Changes to an antibody Fv against the Drosophila insulin-like receptor

The target was a fibronectin type-III domain of the Drosophila melanogaster insulin-like receptor: LKVDLEHANNTESPVRVRWTPPVDPNGEIVTYEVAYKLQKPDQVEEKKCIPAADFNQTAGYLIKLNEGLYSFRVRANSIAGYGDFTEVEHIKVEPP

The starting Fv, with its heavy chain (HC) and light chain (LC) each numbered sequentially, was: VH: QVQLVQSGAEVKKPGASVKVSCKAFGYTSNYYNIHWVRQAPGQGLEWVGWIDFPSGFTRYAQKFQGRVTMTRDTSISTAYMELSRLRSDDTAVYYCARVEQGGGGSLKAYWGQGTMVTVSS VL: DIQMTQSPSSVSASVGDRVTIACQASQSISKYLNWYQQRPGKAPQLLIYKASNLASGVPSRFSGSGSGTDFTLTINSLQPEDFATYYCQQLGKIPLTFGGGTKLEIK

Predicted complex (target, then binder):
Amino acid sequence: LKVDLEHANNTESPVRVRWTPPVDPNGEIVTYEVAYKLQKPDQVEEKKCIPAADFNQTAGYLIKLNEGLYSFRVRANSIAGYGDFTEVEHIKVEPP
Amino acid sequence: QVQLVQSGAEVKKPGASVKVSCKAFGYTSNYYNIHWVRQAPGQGLEWVGWIDFPSGFTRYAQKFQGRVTMTRDTSISTAYMELSRLRSDDTAVYYCARVEQGGGGSLKAYWGQGTMVTVSS
Amino acid sequence: DIQMTQSPSSVSASVGDRVTIACQASQSISKYLNWYQQRPGKAPQLLIYKASNLASGVPSRFSGSGSGTDFTLTINSLQPEDFATYYCQQLGKIPLTFGGGTKLEIK
């Protein structure tokens, strides 16, 4: 499973998150978890659960974020459990 | 070591509901799934459904859709299965199983001790 | 739903024998098949995941093979503690389904 981050042409959702499904899951993939964190002191990692039925590898997942530097990682959850997170990737969201 | 402890045996009449609990003990990440599997006396295993513990997202076998509800309470590490409109052929031992992946895609499974649910007139 | 046909339904064998249990899916499940052992009066225990990978703590005399629709569990050099019922389960498509089980009796 590999995550890619892009700046989107959408001022309300400035980041597009794409990922590839894991190569070797232990069964049917049911959800994905997108975890992200604003890189400032005292910030907590936020997590989004995305049903596999809503996953579109080509279109990706658009996410609304305020300005700042964010770290992202993604993992799959199969019927047989959670897989490993991707390596952390970063993206800077510029002011509008 | 993770240990799952289920609620005690239940005796119910047809038409009633039952709610079975499954509490996790030991080291507990919240990032795991709970399966519910039943076994009628002298019979094989039957998958009832699944719940993603952190999100509460569920999937049920079609034959139970509309009669089963799986929930969880993350604050007490407990999953629940409620089965309604019970019939005599719902008599079974109900197991919870916690399934999680380790590094490299390896798999671990932990099973509760089972809860006997008896449905009789 | 994917039907899992398991054979034989029972087998008697002697300590030291090689035993093979078959499991057939009604449609391809790739390699997403688990094997479980259930001793009398106990919960099932995971033996094999993804068709061929041994679960932690499972003796190497157990092995699994197959992909697609045809799968086997093999026990080399059968031991007295291997008396149990064995189930396959497909995880390729919800709802998950089990085979009917194979009861292994030691002669």
């Amino acid at each position: 499973l590999k995550v890619d981050l892009e700046h989107a042409n959408n001022t309300e959702s400035p980041v597009r998150v794409r990922w590839t499904p894991p190569v070797d899951p232990n069964g049917e993939i049911v959800t994905y978890e997108v975890a992200y964190k604003l890189q400032k002191p005292d910030q907590v990692e936020e997590k989004k659960c995305i049903p596999a039925a809503d996953f579109n590898q080509t279109a990706g997942y658009l996410i609304k974020l305020n300005e700042g530097l964010y770290s992202f990682r993604v993992r799959a959850n199969s019927i047989a459990g959670y897989g490993d997170f991707t390596e952390v990737e970063h993206i800077k969201v510029e002011p509008p | 070591q993770v240990q799952l402890v289920q609620s005690g045996a239940e005796v119910k009449k047809p038409g009633a509901s039952v709610k079975v609990s499954c509490k996790a003990f030991g080291y507990t990440s919240n990032y795991y799934n709970i399966h519910w599997v039943r076994q009628a006396p002298g019979q094989g295993l039957e998958w009832v459904g699944w719940i993603d513990f952190p999100s509460g997202f569920t999937r049920y076998a079609q034959k139970f859709q509309g009669r089963v509800t799986m929930t969880r309470d993350t604050s007490i590490s407990t999953a629940y299965m409620e089965l309604s409109r019970l019939r005599s052929d719902d008599t079974a031992v109900y197991y919870c199983a916690r399934v999680e992946q380790g590094g490299g895609g390896s798999l671990k499974a932990y099973w509760g001790q089972g809860t006997m649910v008896t449905v009789s007139s | 739903d994917i039907q899992m046909t398991q054979s034989p339904s029972s087998v008697s064998a002697s300590v030291g024998d090689r035993v093979t249990i078959a499991c057939q899916a009604s449609q391809s499940i790739s390699k997403y098949l688990n094997w479980y052992q259930q001793r009398p009066g106990k919960a099932p225990q995971l033996l094999i995941y993804k068709a061929s990978n041994l679960a932690s703590g499972v003796p190497s005399r157990f092995s699994g093979s197959g992909s697609g629709t045809d799968f086997t569990l093999t026990i080399n050099s059968l031991q007295p503690e291997d008396f149990a019922t064995y189930y396959c389960q497909q995880l390729g498509k919800i709802p998950l389904t089990f085979g009917g089980g194979t009861k292994l009796e030691i002669k």

All structures were computed rather than measured, and each effect came from comparing the predicted interfaces.

Design 1 introduced HC N33->Q, HC W50->I and LC K50->T. The modelled interface deteriorated sharply, and the starting Fv was retained. HC W50 had rested against target V30 and I79 and hydrogen-bonded to the I79 backbone, whereas isoleucine, smaller and lacking a side-chain donor, kept only the I79 packing. LC T50 gave up lysine's bonds to target D24 and N26. These losses probably outweighed the new hydrogen bond from HC Q33 to the target G81 backbone.

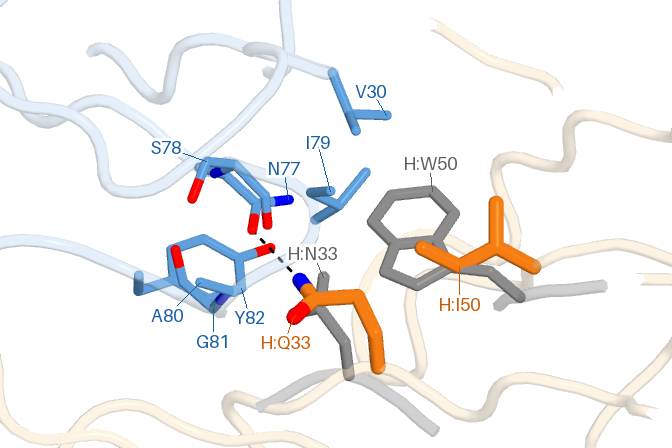
HC N33->Q and W50->I near target V30, N77, I79 and G81, with old side chains gray, new ones orange and target residues blue. Only one of the repeated predictions is pictured each time, with dashes for its possible hydrogen bonds; the text follows the consensus of the predictions, so the two can differ.

Design 2 paired HC H35->V with LC Y32->F, which together were expected to hurt and were dropped. Histidine had touched target I79 and hydrogen-bonded to its backbone, but the short, nonpolar valine made no lasting contact. LC F32 still lay against target P25 and G27 but no longer against N26.

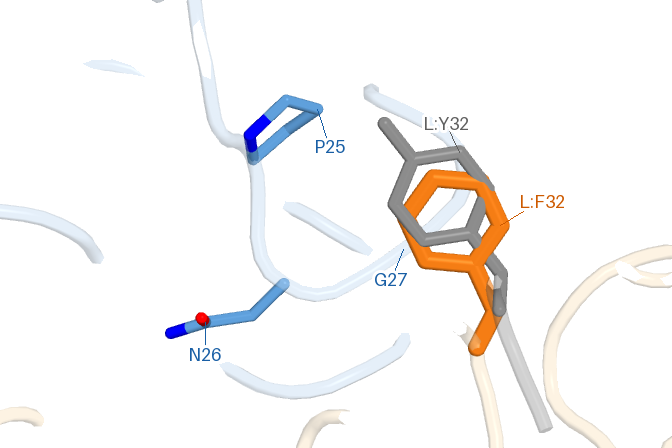
LC Y32->F beside target P25, N26 and G27.

With HC Y31->D and LC Y32->S in design 3, the modelled interface improved, making this the best design so far. Where HC Y31 had packed against target K47 and R75, aspartate formed salt bridges to both, plausibly offsetting its closeness to the acidic target E33. LC S32 exchanged ring packing for a hydrogen bond to the target G27 backbone, and HC R59 gained a salt bridge to target E28. Neither change was tested alone.

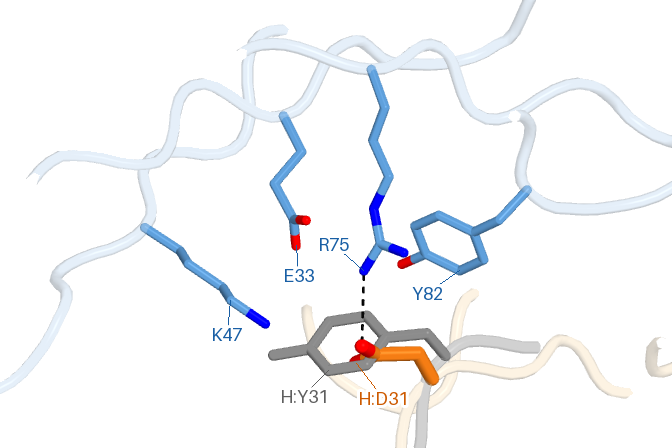
HC Y31->D among target E33, K47, R75 and Y82.

Design 4 added HC Y32->A and HC N33->R to design 3, and the modelled interface deteriorated. The alanine backbone bonded to target Y82, while arginine traded asparagine's hydrogen bond with target N77 for bonds to the S78 and I79 backbone. HC H35 and D52 lost their hydrogen bonds to target I79 and N77, respectively, suggesting that the long side chain disturbed its neighbours.

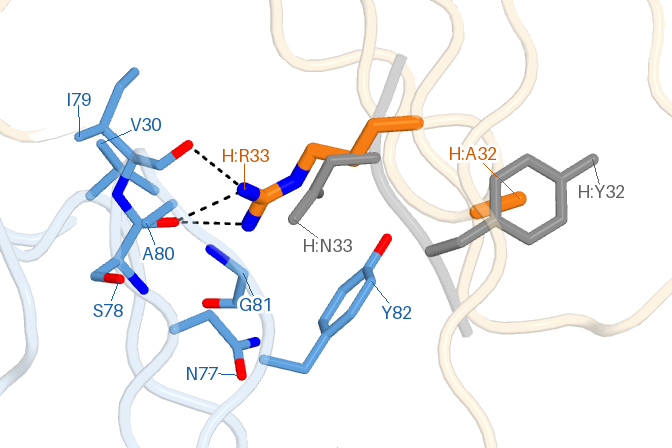
HC Y32->A and N33->R near target N77, S78, I79 and Y82.

In design 5, HC Y32->M, H35->E and V99->F were jointly expected to hurt. Glutamate, like valine before it, did not reproduce histidine's hold on target I79, a likely cause. HC F99 lost valine's faint contact with target A80, and HC M32 stayed as peripheral as the tyrosine had been.

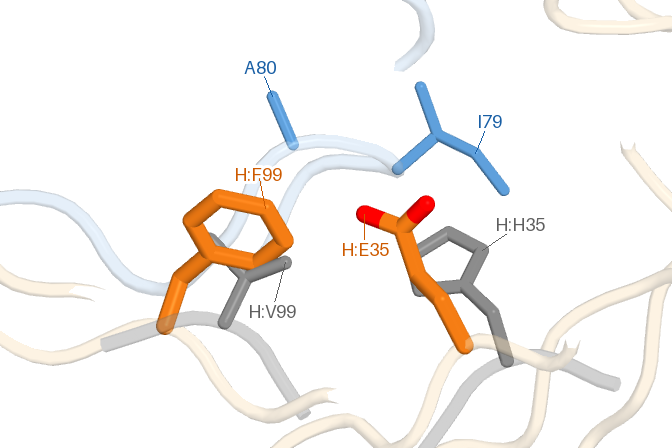
HC H35->E and V99->F with target I79 and A80.

Design 6 combined HC F57->I, LC S32->Y and LC I94->V, and the modelled interface deteriorated. The HC F57 ring had covered target V30, T31 and P51, which isoleucine only grazed. The restored LC tyrosine packed against target P25, N26 and G27 in place of serine's hydrogen bond, and the backbone bond between LC G92 and target E28 disappeared. LC V94 preserved isoleucine's contacts, so it seemed the least likely cause.

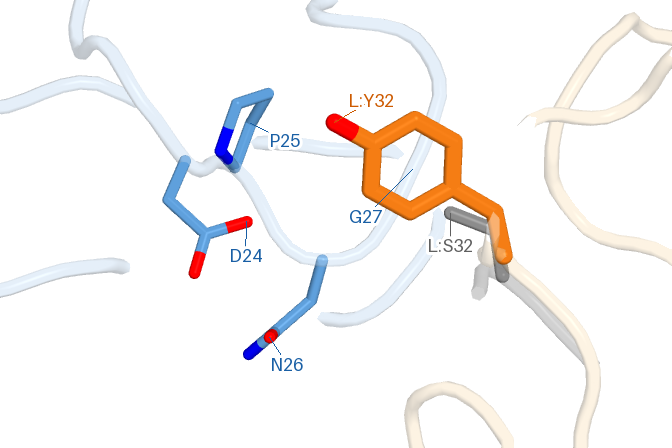
LC S32->Y beside the target loop from D24 to G27.

The changes in design 7, HC W50->F, LC S32->K and LC I94->T, were expected to hurt. Phenylalanine kept tryptophan's contact with target V30 but neither packed against I79 nor bonded to its backbone. LC T94 gained a hydrogen bond to target E28 but also let go of I79, and LC K32 replaced serine's bond to target G27 with packing. Poorer burial of the hydrophobic target I79 was a plausible explanation.

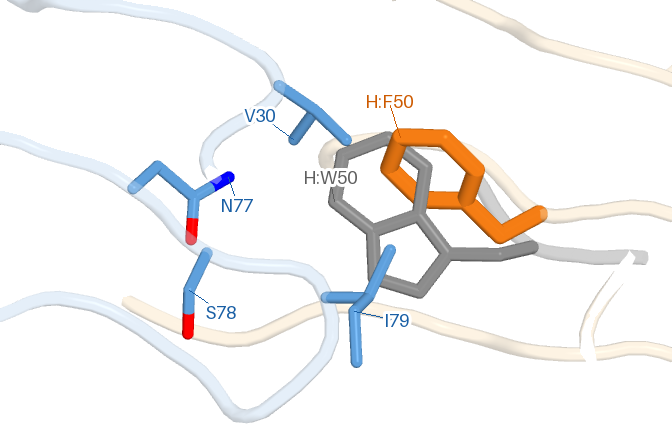
HC W50->F near target V30, N77, S78 and I79.

Design 8 carried HC Q101->Y and LC S32->P. The modelled interface deteriorated, although tyrosine made a hydrogen bond to target N26 where glutamine had been only marginally engaged. Proline touched target G27 without serine's hydrogen bond, and LC G92 again lost its backbone bond to target E28, suggesting a poorer fit along this loop.

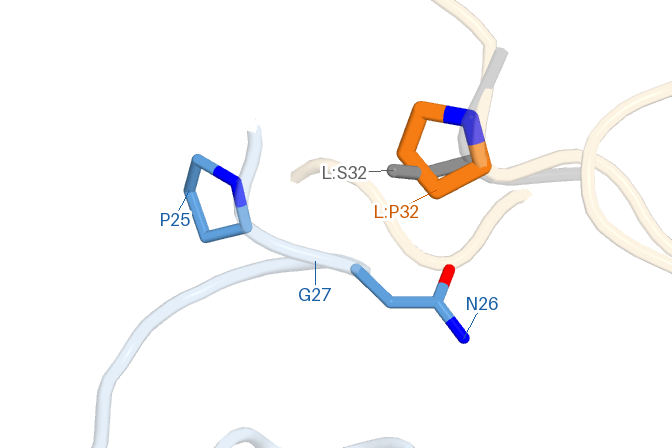
LC S32->P beside target P25, N26 and G27.

Design 9 brought together HC D31->K, HC F57->E and LC G92->H. They were expected to hurt, leaving design 3 the best design so far. Lysine paired with target E33 but forfeited the salt bridges to K47 and R75, consistent with this patch preferring an acid. HC E57 retained only target V30 among the ring's partners, and LC H92 lacked glycine's backbone bond to target E28.

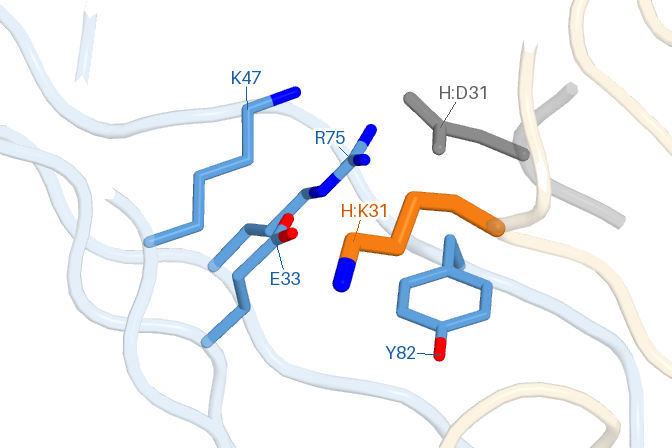
HC D31->K among target E33, K47, R75 and Y82.

After HC N30->D, LC G92->Q and LC L96->I in design 10, the modelled interface improved, and all three were carried forward. Their own contacts did not explain this: HC residue 30 still had no stable partner, LC Q92 kept the backbone bond to target E28, and LC I96 still met target I79. Elsewhere, HC Q101 engaged target A80 and G81, while HC W50 and LC S32 lost their bonds to the target backbone.

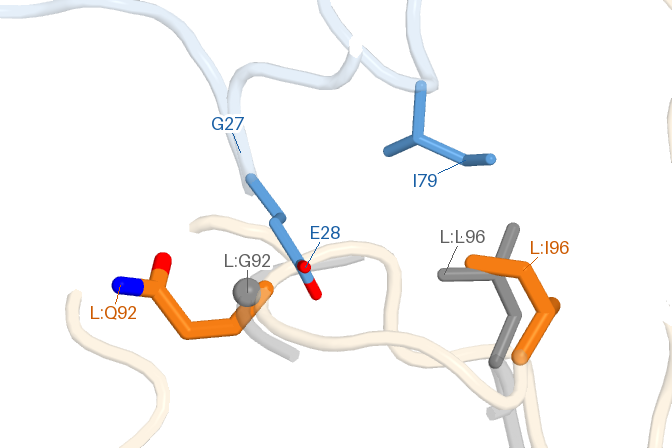
LC G92->Q and L96->I with target G27, E28 and I79.

Design 11 introduced LC K50->L and L91->F. The modelled interface was essentially unchanged, so design 10 was retained. Leucine lay against target N26 as lysine had. Phenylalanine turned glancing contacts into packing with target N26, I79 and A80, but HC H35 lost its own packing against I79, perhaps cancelling the gain.

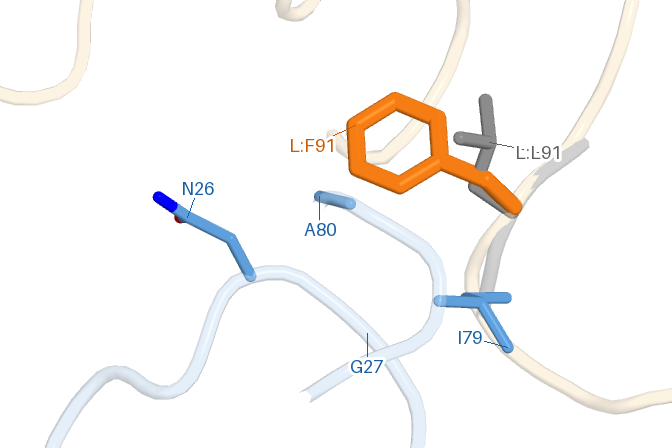
LC L91->F near target N26, G27, I79 and A80.

In design 12, HC D31->W and LC I94->N were expected to hurt substantially. Tryptophan lay across target E33, K47 and Y82 but, being uncharged, could not replace aspartate's salt bridges. LC N94 lost isoleucine's packing with target E28 and I79, along with the backbone bond to E28. Either loss could have driven the result.

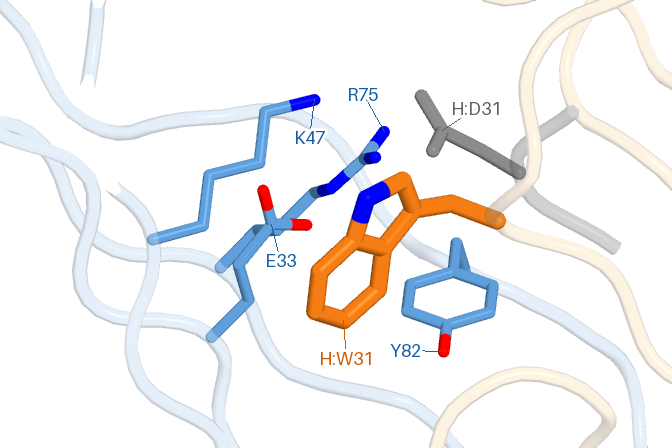
HC D31->W among target E33, K47, R75 and Y82.

Design 13 added HC S29->D and V99->T to design 10. The modelled interface improved, and this became the best design so far. Neither serine nor aspartate at HC 29 held a stable contact, and threonine, like valine, only brushed target A80. The neighbouring HC D30, however, gained a salt bridge to target R75, so the benefit may have been indirect, through loop placement or added negative charge near this basic patch.

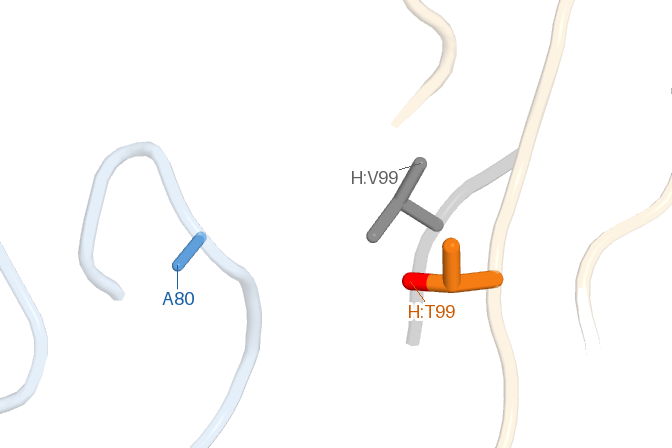
HC V99->T near target A80, with the previous binder laid onto the new pose.

With HC S55->I, HC F57->S and LC K93->H in design 14, the modelled interface deteriorated markedly. The small serine left the ring's former partners, target V30, T31 and P51, untouched, and the salt bridges from HC D30 and R59 were also lost. HC I55 still met target C49 and LC H93 remained marginal, which pointed to removal of the ring as the likeliest cause.

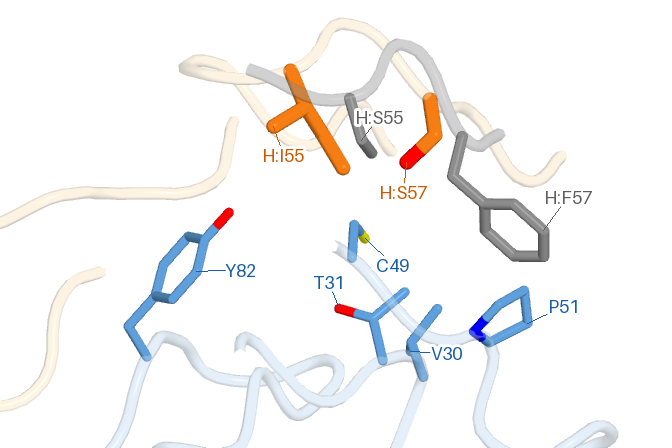
HC S55->I and F57->S near target V30, T31, C49 and P51.

Design 15 combined HC D30->Y and W50->Q, a pair expected to hurt greatly. Tyrosine found no stable contact to replace the salt bridge with target R75, and HC D31 lost its bridge to target K47. The polar glutamine only skimmed target V30 and I79, where tryptophan had packed. Both the charged and the hydrophobic patch thus appeared to suffer.

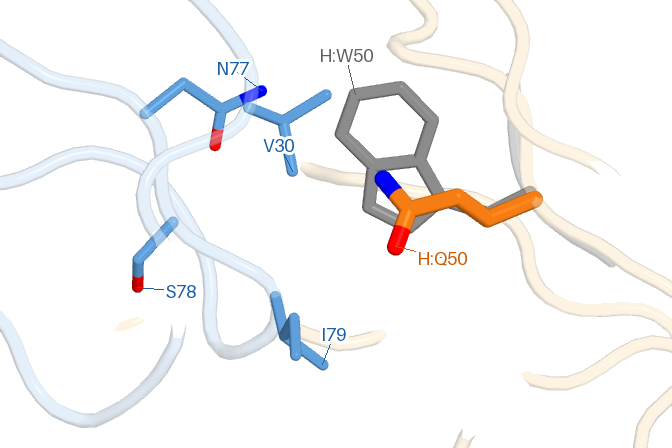
HC W50->Q near target V30, N77, S78 and I79.

Design 13 was the best overall, with a confidently modelled interface that was greatly improved over the start. It carried HC S29->D, N30->D, Y31->D and V99->T, with LC Y32->S, G92->Q and L96->I: VH: QVQLVQSGAEVKKPGASVKVSCKAFGYTDDDYNIHWVRQAPGQGLEWVGWIDFPSGFTRYAQKFQGRVTMTRDTSISTAYMELSRLRSDDTAVYYCARTEQGGGGSLKAYWGQGTMVTVSS VL: DIQMTQSPSSVSASVGDRVTIACQASQSISKSLNWYQQRPGKAPQLLIYKASNLASGVPSRFSGSGSGTDFTLTINSLQPEDFATYYCQQLQKIPITFGGGTKLEIK

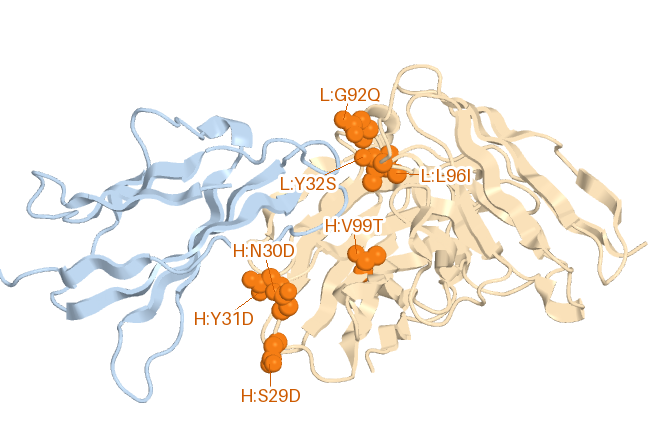
The whole final complex, with the target pale blue, the binder pale orange and side chains that differ from the start as orange spheres.

Although changes were always tested in groups, the predictions favored a consistent pattern. Acidic side chains at HC 30 and 31 suited the basic patch of target K47 and R75. Large aromatic residues, HC W50 and F57, covered target V30, T31, P51 and I79, with HC H35 and the aliphatic LC I94 and I96 also surrounding I79. Short polar residues, HC N33 and D52, hydrogen-bonded to target N77, while the target loop from N26 to E28 was matched by serine at LC 32 and backbone bonds from LC 92 and 94. The predictions disfavored designs that shrank HC W50 or F57, replaced HC H35, lengthened HC N33, removed the acids at HC 30 or 31, or placed a polar side chain at LC 94.